# Side-chain swaps in a nanobody against a Bacillales protein tyrosine phosphatase

The starting design is a 119-residue nanobody modelled against a protein tyrosine phosphatase from Bacillales, with each chain numbered sequentially.

Target: MTQFDMKVIPFEAVLNFRDMGGYKTRDGRIVKNGLLYRSAALGKMTQADKVRFETLGVKTIFDYRDEHEARNNPNPTFKDAKYIQIPAKGNHAFEMPTNTGGHNFYKVVSPEMFRDFYAQMPFNNVSFKKLMATIQNPDNLGLVHHCAVGKDRTGIGGALILLALDVPEETIMQDYLETNIYLRPMVERMAQAIQDTFNDHELQQFHALMSAREDYLQAAFDAMDSKYGSKNVFLEQEFGLTTEKRQQLQEYCLC

Starting nanobody: QVQLQESGGGLVQAGGSLRLSCAASGIISDYYDMAWYRQTPGKQRERIAIIFNDRDTEYVDSVKGRFTISRDDAKNTMYLQMNSLIPEDTAVYYCNLAMYLGDLLFKFWGRGTQVTVSS

A model of the two together, with the target as the first chain:
Amino acid sequence: MTQFDMKVIPFEAVLNFRDMGGYKTRDGRIVKNGLLYRSAALGKMTQADKVRFETLGVKTIFDYRDEHEARNNPNPTFKDAKYIQIPAKGNHAFEMPTNTGGHNFYKVVSPEMFRDFYAQMPFNNVSFKKLMATIQNPDNLGLVHHCAVGKDRTGIGGALILLALDVPEETIMQDYLETNIYLRPMVERMAQAIQDTFNDHELQQFHALMSAREDYLQAAFDAMDSKYGSKNVFLEQEFGLTTEKRQQLQEYCLC
Amino acid sequence: QVQLQESGGGLVQAGGSLRLSCAASGIISDYYDMAWYRQTPGKQRERIAIIFNDRDTEYVDSVKGRFTISRDDAKNTMYLQMNSLIPEDTAVYYCNLAMYLGDLLFKFWGRGTQVTVSS
């Protein structure tokens, strides 16, 4: 058991659900618990899961998924929580070639494409703009933000929030990489389903696509610095988070 | 790998019926949709029917009331029941599957089956 296991909220059928509190900021303050949560999709919650979720006092469920994803795995309704669904830009449909052997998967998708996906996702993104505006009103917190598995879109959204709270990038990277621990059962079940039809290279690419990787989130950080020179300028220009607005958010979210 | 195999095409007289099948293998996600597209020479491929993972359906106007899409998840097979066929339905019909892996959407295609409706 690690320190990170204590932040996980145990659900029967929801993966990757955790409190984003407890991280130390650069000036020695700590992110409050009970305000910000991240998760995979909530649609498979058992009745016991719904009861547990209600004890968290969540006021906002922020869903990065597109309408198709949300239709296929809809969130439960909670009377005390508002539901915001705005698709995060960066979903891609990949056309798989016909008339090829079982190797096409790895020819279409690569870690390089994922790095490019991460590098583009934080910019000109109406979903993340809405997220960053939503958290600035304390009446909207506890807030759960989620995508399908809580890895990529939620990884970017989580990083944006923690950057705004002045959490060091190294800590944000560690939080992101913990997703690999919490998604392992799902990834292993999927790998078992394909192991007899994928060769070793295809399995390697499958694991690269299903993993949170340092180079993926680092590509996003590098793009922010390359375009704006610093994370604070990035936050101000993309989301209107001036120094004053960041300080106000920190006064509410930090202790 | 996801592979799709269409069957059930052929020659039929106007007013007749055909049932197309699409057998899927290698599906690794709990969440996928299936669709039928068709293509006539010189035109772009057109989606004519889709069945979502929740079993809801959508059709283009030209086939509404005549075509019915369905799926049998136990067999990983999709069907297109085509009734009241007209010569304008002559085309190659393609099976399509859209599958999510994490944040990515993958679209897979079959090789197609020819449907010919004679007057």
């Amino acid at each position: 058991m690690t320190q990170f296991d204590m932040k996980v909220i145990p659900f029967e059928a929801v993966l990757n659900f955790r409190d984003m509190g407890g991280y130390k900021t650069r000036d020695g303050r700590i992110v409050k618990n009970g305000l910000l949560y991240r998760s995979a999709a909530l649609g498979k919650m058992t009745q016991a899961d719904k009861v547990r979720f209600e004890t968290l006092g969540v006021k906002t469920i922020f869903d990065y998924r597109d309408e198709h994803e949300a239709r296929n795995n809809p969130n439960p309704t909670f009377k005390d929580a508002k539901y915001i669904q705005i698709p995060a830009k960066g979903n891609h449909a990949f056309e798989m070639p016909t008339n090829t052997g079982g190797h096409n998967f790895y020819k279409v998708v690569s870690p390089e494409m994922f790095r490019d996906f991460y590098a583009q996702m934080p910019f000109n993104n109406v979903s993340f703009k809405k997220l960053m505006a939503t958290i600035q009103n304390p009446d909207n917190l506890g807030l759960v933000h989620h995508c399908a598995v809580g890895k990529d879109r939620t990884g970017i959204g989580g990083a944006l929030i923690l950057l705004a709270l002045d959490v060091p990038e190294e800590t944000i990277m560690q939080d992101y990489l913990e997703t690999n621990i919490y998604l392992r059962p799902m990834v292993e079940r999927m790998a078992q389903a394909i192991q007899d039809t994928f060769n070793d290279h295809e399995l390697q690419q499958f694991h690269a696509l299903m993993s949170a990787r340092e180079d993926y989130l680092q590509a996003a950080f590098d793009a922010m610095d390359s375009k704006y020179g610093s994370k604070n300028v990035f936050l101000e220009q993309e989301f209107g988070l001036t120094t004053e607005k960041r300080q106000q958010l920190q006064e509410y979210c930090l202790c | 790998q996801v592979q799709l195999q269409e069957s059930g095409g052929g020659l039929v007289q106007a007013g007749g019926s055909l049932r197309l099948s699409c057998a899927a293998s290698g599906i690794i996600s709990d969440y996928y949709d299936m669709a039928w597209y068709r293509q006539t020479p010189g035109k772009q491929r057109e989606r004519i029917a889709i069945i979502f993972n929740d079993r809801d359906t959508e059709y283009v106007d030209s086939v509404k009331g005549r075509f019915t899409i369905s799926r049998d998840d136990a067999k990983n097979t999709m069907y297109l029941q085509m009734n009241s066929l007209i010569p304008e339905d002559t085309a190659v019909y393609y099976c399509n599957l859209a599958m999510y892996l994490g944040d990515l959407l993958f679209k897979f295609w079959g090789r197609g089956t020819q449907v010919t409706v004679s007057s």

CDR1 and CDR2 lie against the target helix bearing H68, R71 and N72. CDR3 pairs its backbone with the target's H92–M96 loop and reaches toward target R153. All structures and binding outcomes here are computed, and none has been measured.

## 1. L105→Y + F106→W

The predicted affinity conferred by L105→Y + F106→W trails that of the current lead, the starting design. Binder L105 touches target A93, while F106 nestles among target F94, M96, F105 and V109. Larger rings may crowd these sites, but the mutant cannot be placed reliably.

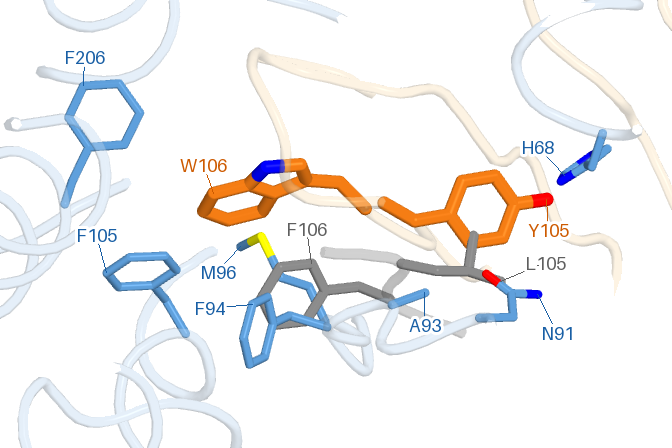
L105→Y + F106→W near target A93, F94, M96 and F105, with old side chains gray, new ones orange and target residues blue. The close-ups each come from a single predicted structure, whose polar contacts are dashed; the text goes by what most predictions agree on, which may be fewer bonds.

## 2. D54→N + F106→Q

For D54→N + F106→Q, the prediction is unfavorable, with no dependable pose. Binder D54 only grazes target R71 and N72, so the likelier cost is a polar glutamine in F106's hydrophobic site, although the swaps are not separated.

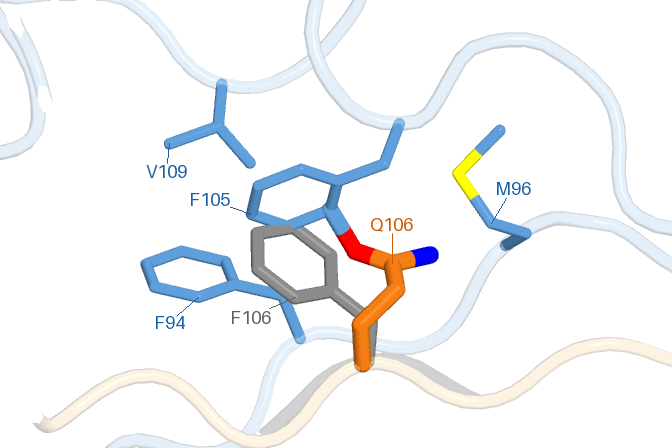
F106→Q beside target F94, M96, F105 and V109.

## 3. R55→G + D103→N

The R55→G + D103→N mutant is expected to bind more weakly than the current lead, and its placement is uncertain. Binder R55 has no lasting target contact, whereas D103 forms a salt bridge with target R153. Neutralizing it plausibly costs more than is gained by easing repulsion from target D152; glycine may also loosen CDR2.

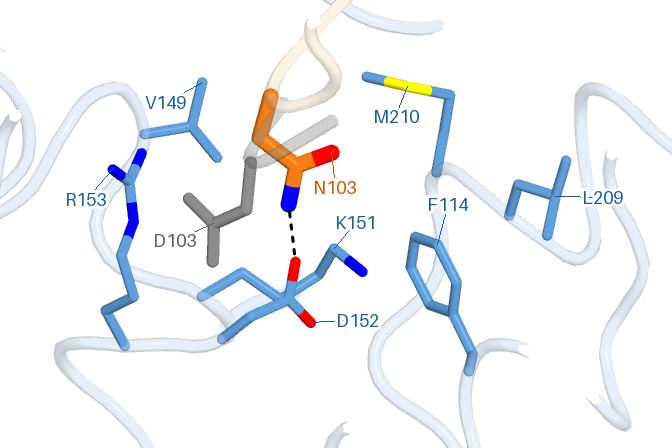
D103→N beside target D152 and R153.

## 4. D33→W + L104→F

Carrying D33→W + L104→F, the nanobody is predicted to be a far stronger binder than the current lead. In CDR1, D33's hydrogen bonds to target H68 and N72 give way to tryptophan packing against H68, E69 and N72. The indole offers a broad surface and removes a negative charge near E69. Binder F104 keeps leucine's contacts with target F94 and F114 and adds F117. Either swap could contribute, and both carry forward.

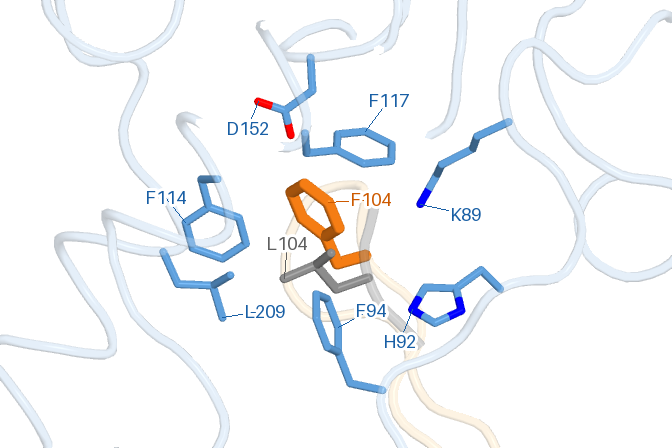
L104→F among target F94, F114 and F117.

## 5. I50→S + F104→L

The binder bearing I50→S + F104→L is modelled as sticking better than the current lead, which it replaces. The restored leucine touches target F94, V109, F114 and F117, so a ring appears unnecessary there. Binder I50 only brushes target H68, and serine makes no steady contact. Nearby, binder F52 and N53 gain hydrogen bonds to target N72 and R71, respectively, while N53 loses one to N72. The smaller residue may let CDR2 resettle.

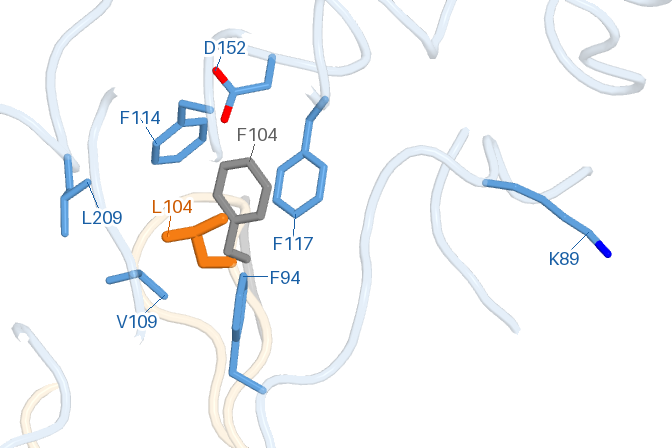
F104→L among target F94, V109, F114 and F117.

## 6. Y100→K + K107→Y

The computed affinity with Y100→K + K107→Y falls far below the current lead's. Binder Y100 hydrogen-bonds to target D66 and E69; lysine forms salt bridges with both but approaches the positive target R153. Binder Y107 preserves the old contacts. The pose shifts, and CDR1 loses contacts with target I194, N73 and N72, suggesting that the new salt bridges cannot offset a disturbed fit.

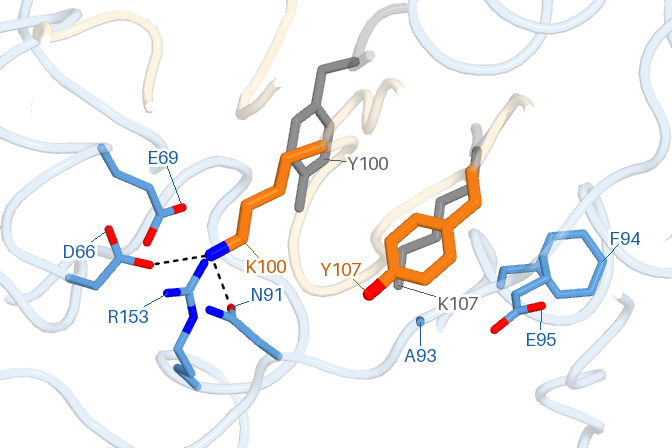
Y100→K + K107→Y near target D66, E69, E95 and R153, with the old binder laid onto the new pose.

## 7. K107→R

K107→R alone is predicted to be unfavorable. Arginine retains the backbone hydrogen bonds to target F94 and M96 and the packing against E95, but loses A93. Since the charge is unchanged, its bulkier tip may simply fit less well.

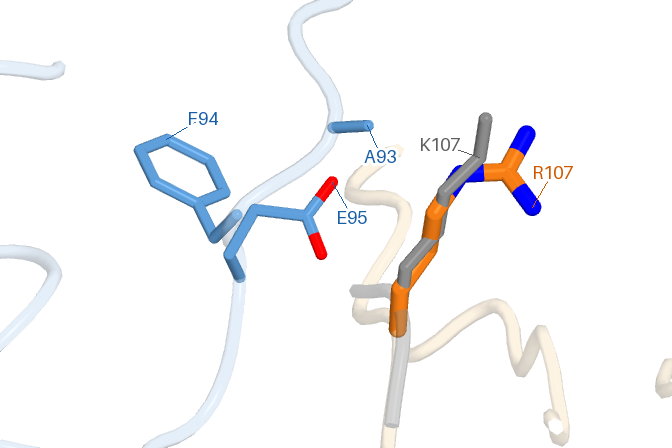
K107→R beside target A93, F94 and E95.

## 8. Y31→F

Modelled binding of the Y31→F mutant is stronger than that of the current lead, and the swap is kept. Tyrosine at this CDR1 position rests against target N73; phenylalanine also reaches A41 and A148, and binder D30 gains a salt bridge with target K44. Removing the hydroxyl apparently lets the ring settle against the small, nonpolar alanines.

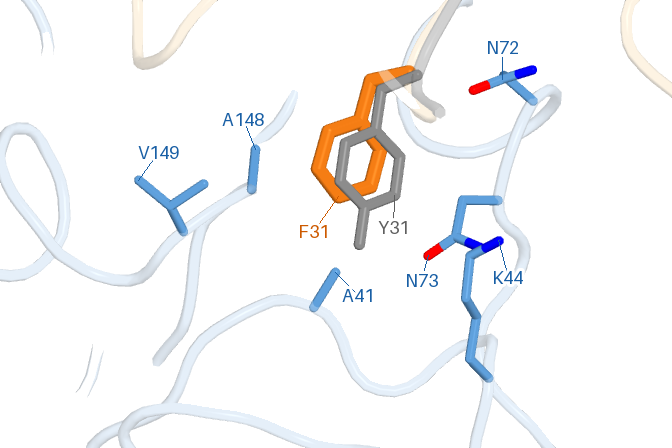
Y31→F among target A41, K44, N73 and A148.

## 9. Y32→K + D56→S

With Y32→K + D56→S, the nanobody is expected to be a far weaker binder than the current lead, and no credible pose emerges. Serine cannot reproduce binder D56's salt bridge with target R71. Binder Y32 bonds to target N72 through its backbone, so the contacts do not reveal what losing its ring costs.

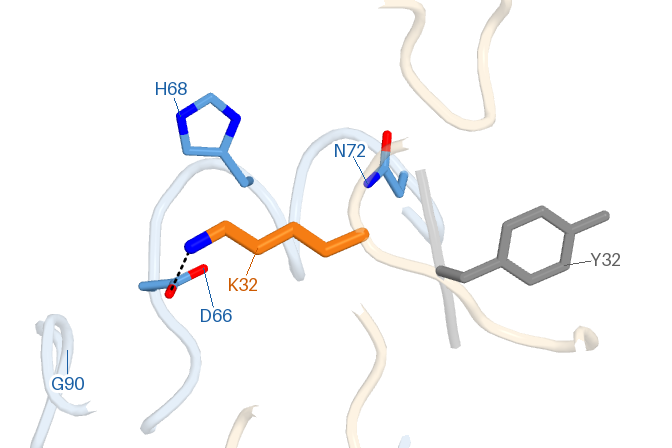
Y32→K near target D66, H68 and N72.

## 10. F31→Y + W33→D

The binder bearing F31→Y + W33→D is predicted to stick far worse than the current lead and has no reliable pose. These reversions undo the swaps that bring packing against target A41, A148 and E69. The sequence differs from mutant 5, which does dock, only at position 33, pointing to tryptophan as an anchor.

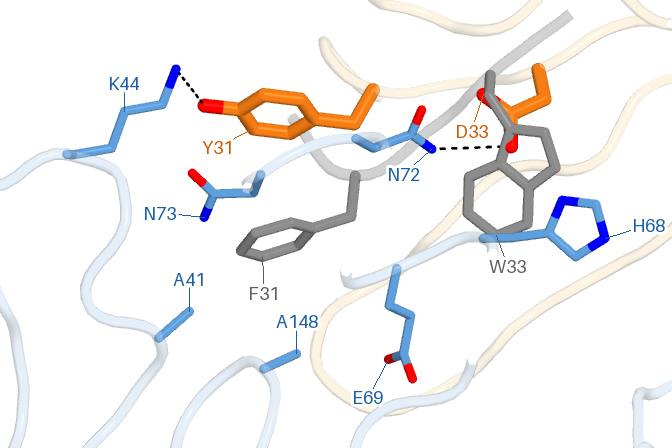
F31→Y + W33→D near target A41, H68, E69, N72 and A148.

## 11. D30→S + W33→D

Predicted affinity with D30→S + W33→D lags far behind the current lead's, again without a trustworthy pose. Binder F31 remains, but the tryptophan and the charge that pairs with target K44 are gone. This supports the importance of W33, while leaving D30's share unresolved.

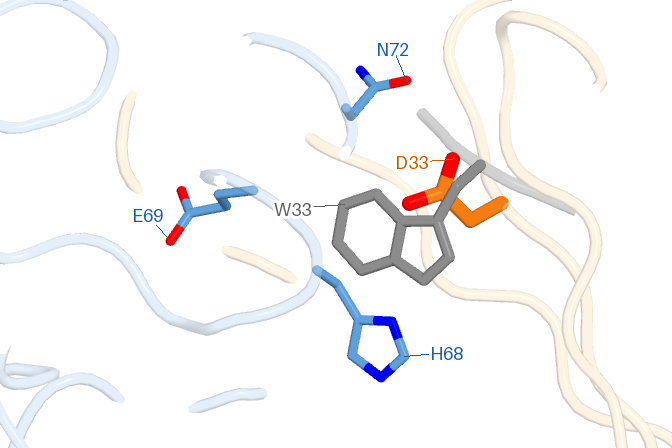
W33→D beside target H68, E69 and N72.

## 12. F52→P + L105→K

The modelled effect of F52→P + L105→K is strongly unfavorable. Proline in CDR2 still touches target R71 but loses phenylalanine's packing on H68 and backbone bond to N72. Binder K105 keeps leucine's contacts and adds a backbone bond to target H92. CDR1 loses target K44, A41 and A148. Proline, rigid and lacking a backbone NH, is the likelier cause.

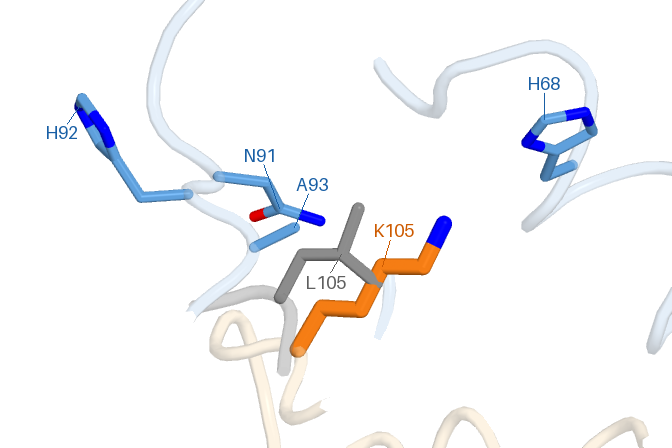
L105→K near target H92 and A93.

## 13. F106→P

The F106→P mutant has far weaker computed binding than the current lead and cannot be docked convincingly. Proline removes the ring seated among target F94, M96, F105 and V109, and probably distorts the backbone pairing on either side.

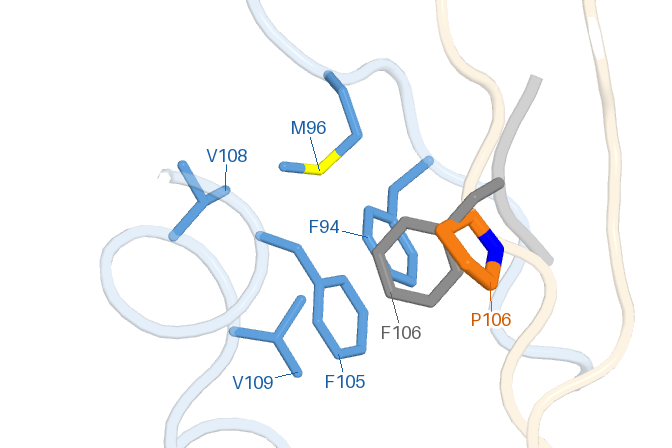
F106→P beside target F94, M96, F105 and V109.

## 14. Y100→F + L104→R

Carrying Y100→F + L104→R, the nanobody is predicted to bind far more weakly than the current lead, with its pose unresolved. Phenylalanine lacks the hydroxyl that bonds to target D66, and arginine brings charge to a site lined by target F94, V109, F114 and L209. Either change could be responsible.

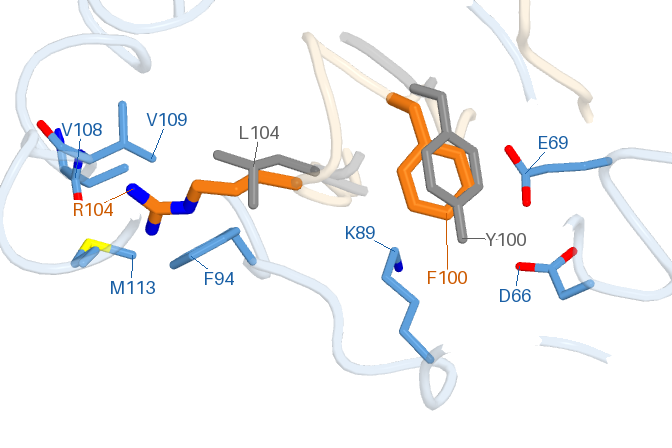
Y100→F + L104→R near target D66, E69, F94 and V109, with the mutant laid onto the earlier design's pose.

## What the predictions favor

The best design is mutant 8, which differs from the start by Y31→F + D33→W + I50→S. It has a confidently modelled interface and far stronger predicted binding than the start.

Final nanobody: QVQLQESGGGLVQAGGSLRLSCAASGIISDFYWMAWYRQTPGKQRERIASIFNDRDTEYVDSVKGRFTISRDDAKNTMYLQMNSLIPEDTAVYYCNLAMYLGDLLFKFWGRGTQVTVSS

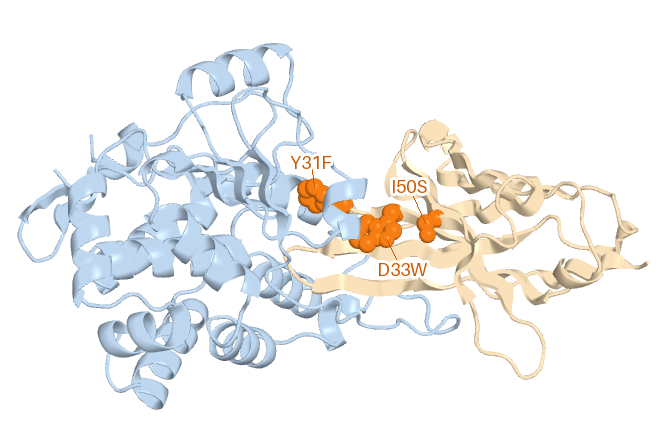
The final complex, with the target pale blue, the binder pale orange and side chains that differ from the start as orange spheres.

In CDR1, the predictions favor phenylalanine at 31, facing target A41 and A148, and tryptophan at 33, covering target H68, E69 and N72. In CDR3, they favor hydrophobic leucine at 104 and phenylalanine at 106 around target F94, with lysine preferred over arginine at 107.

Evidence from paired swaps, which is less certain, supports serine at binder position 50, phenylalanine at 52 and tyrosine at 100 for target D66. It also supports aspartates at 30, 56 and 103, opposite target K44, R71 and R153. The changes to avoid are proline where the backbone bonds to the target or lies between bonded residues, polar or charged groups at 104 and 106, and loss of the ring at 33.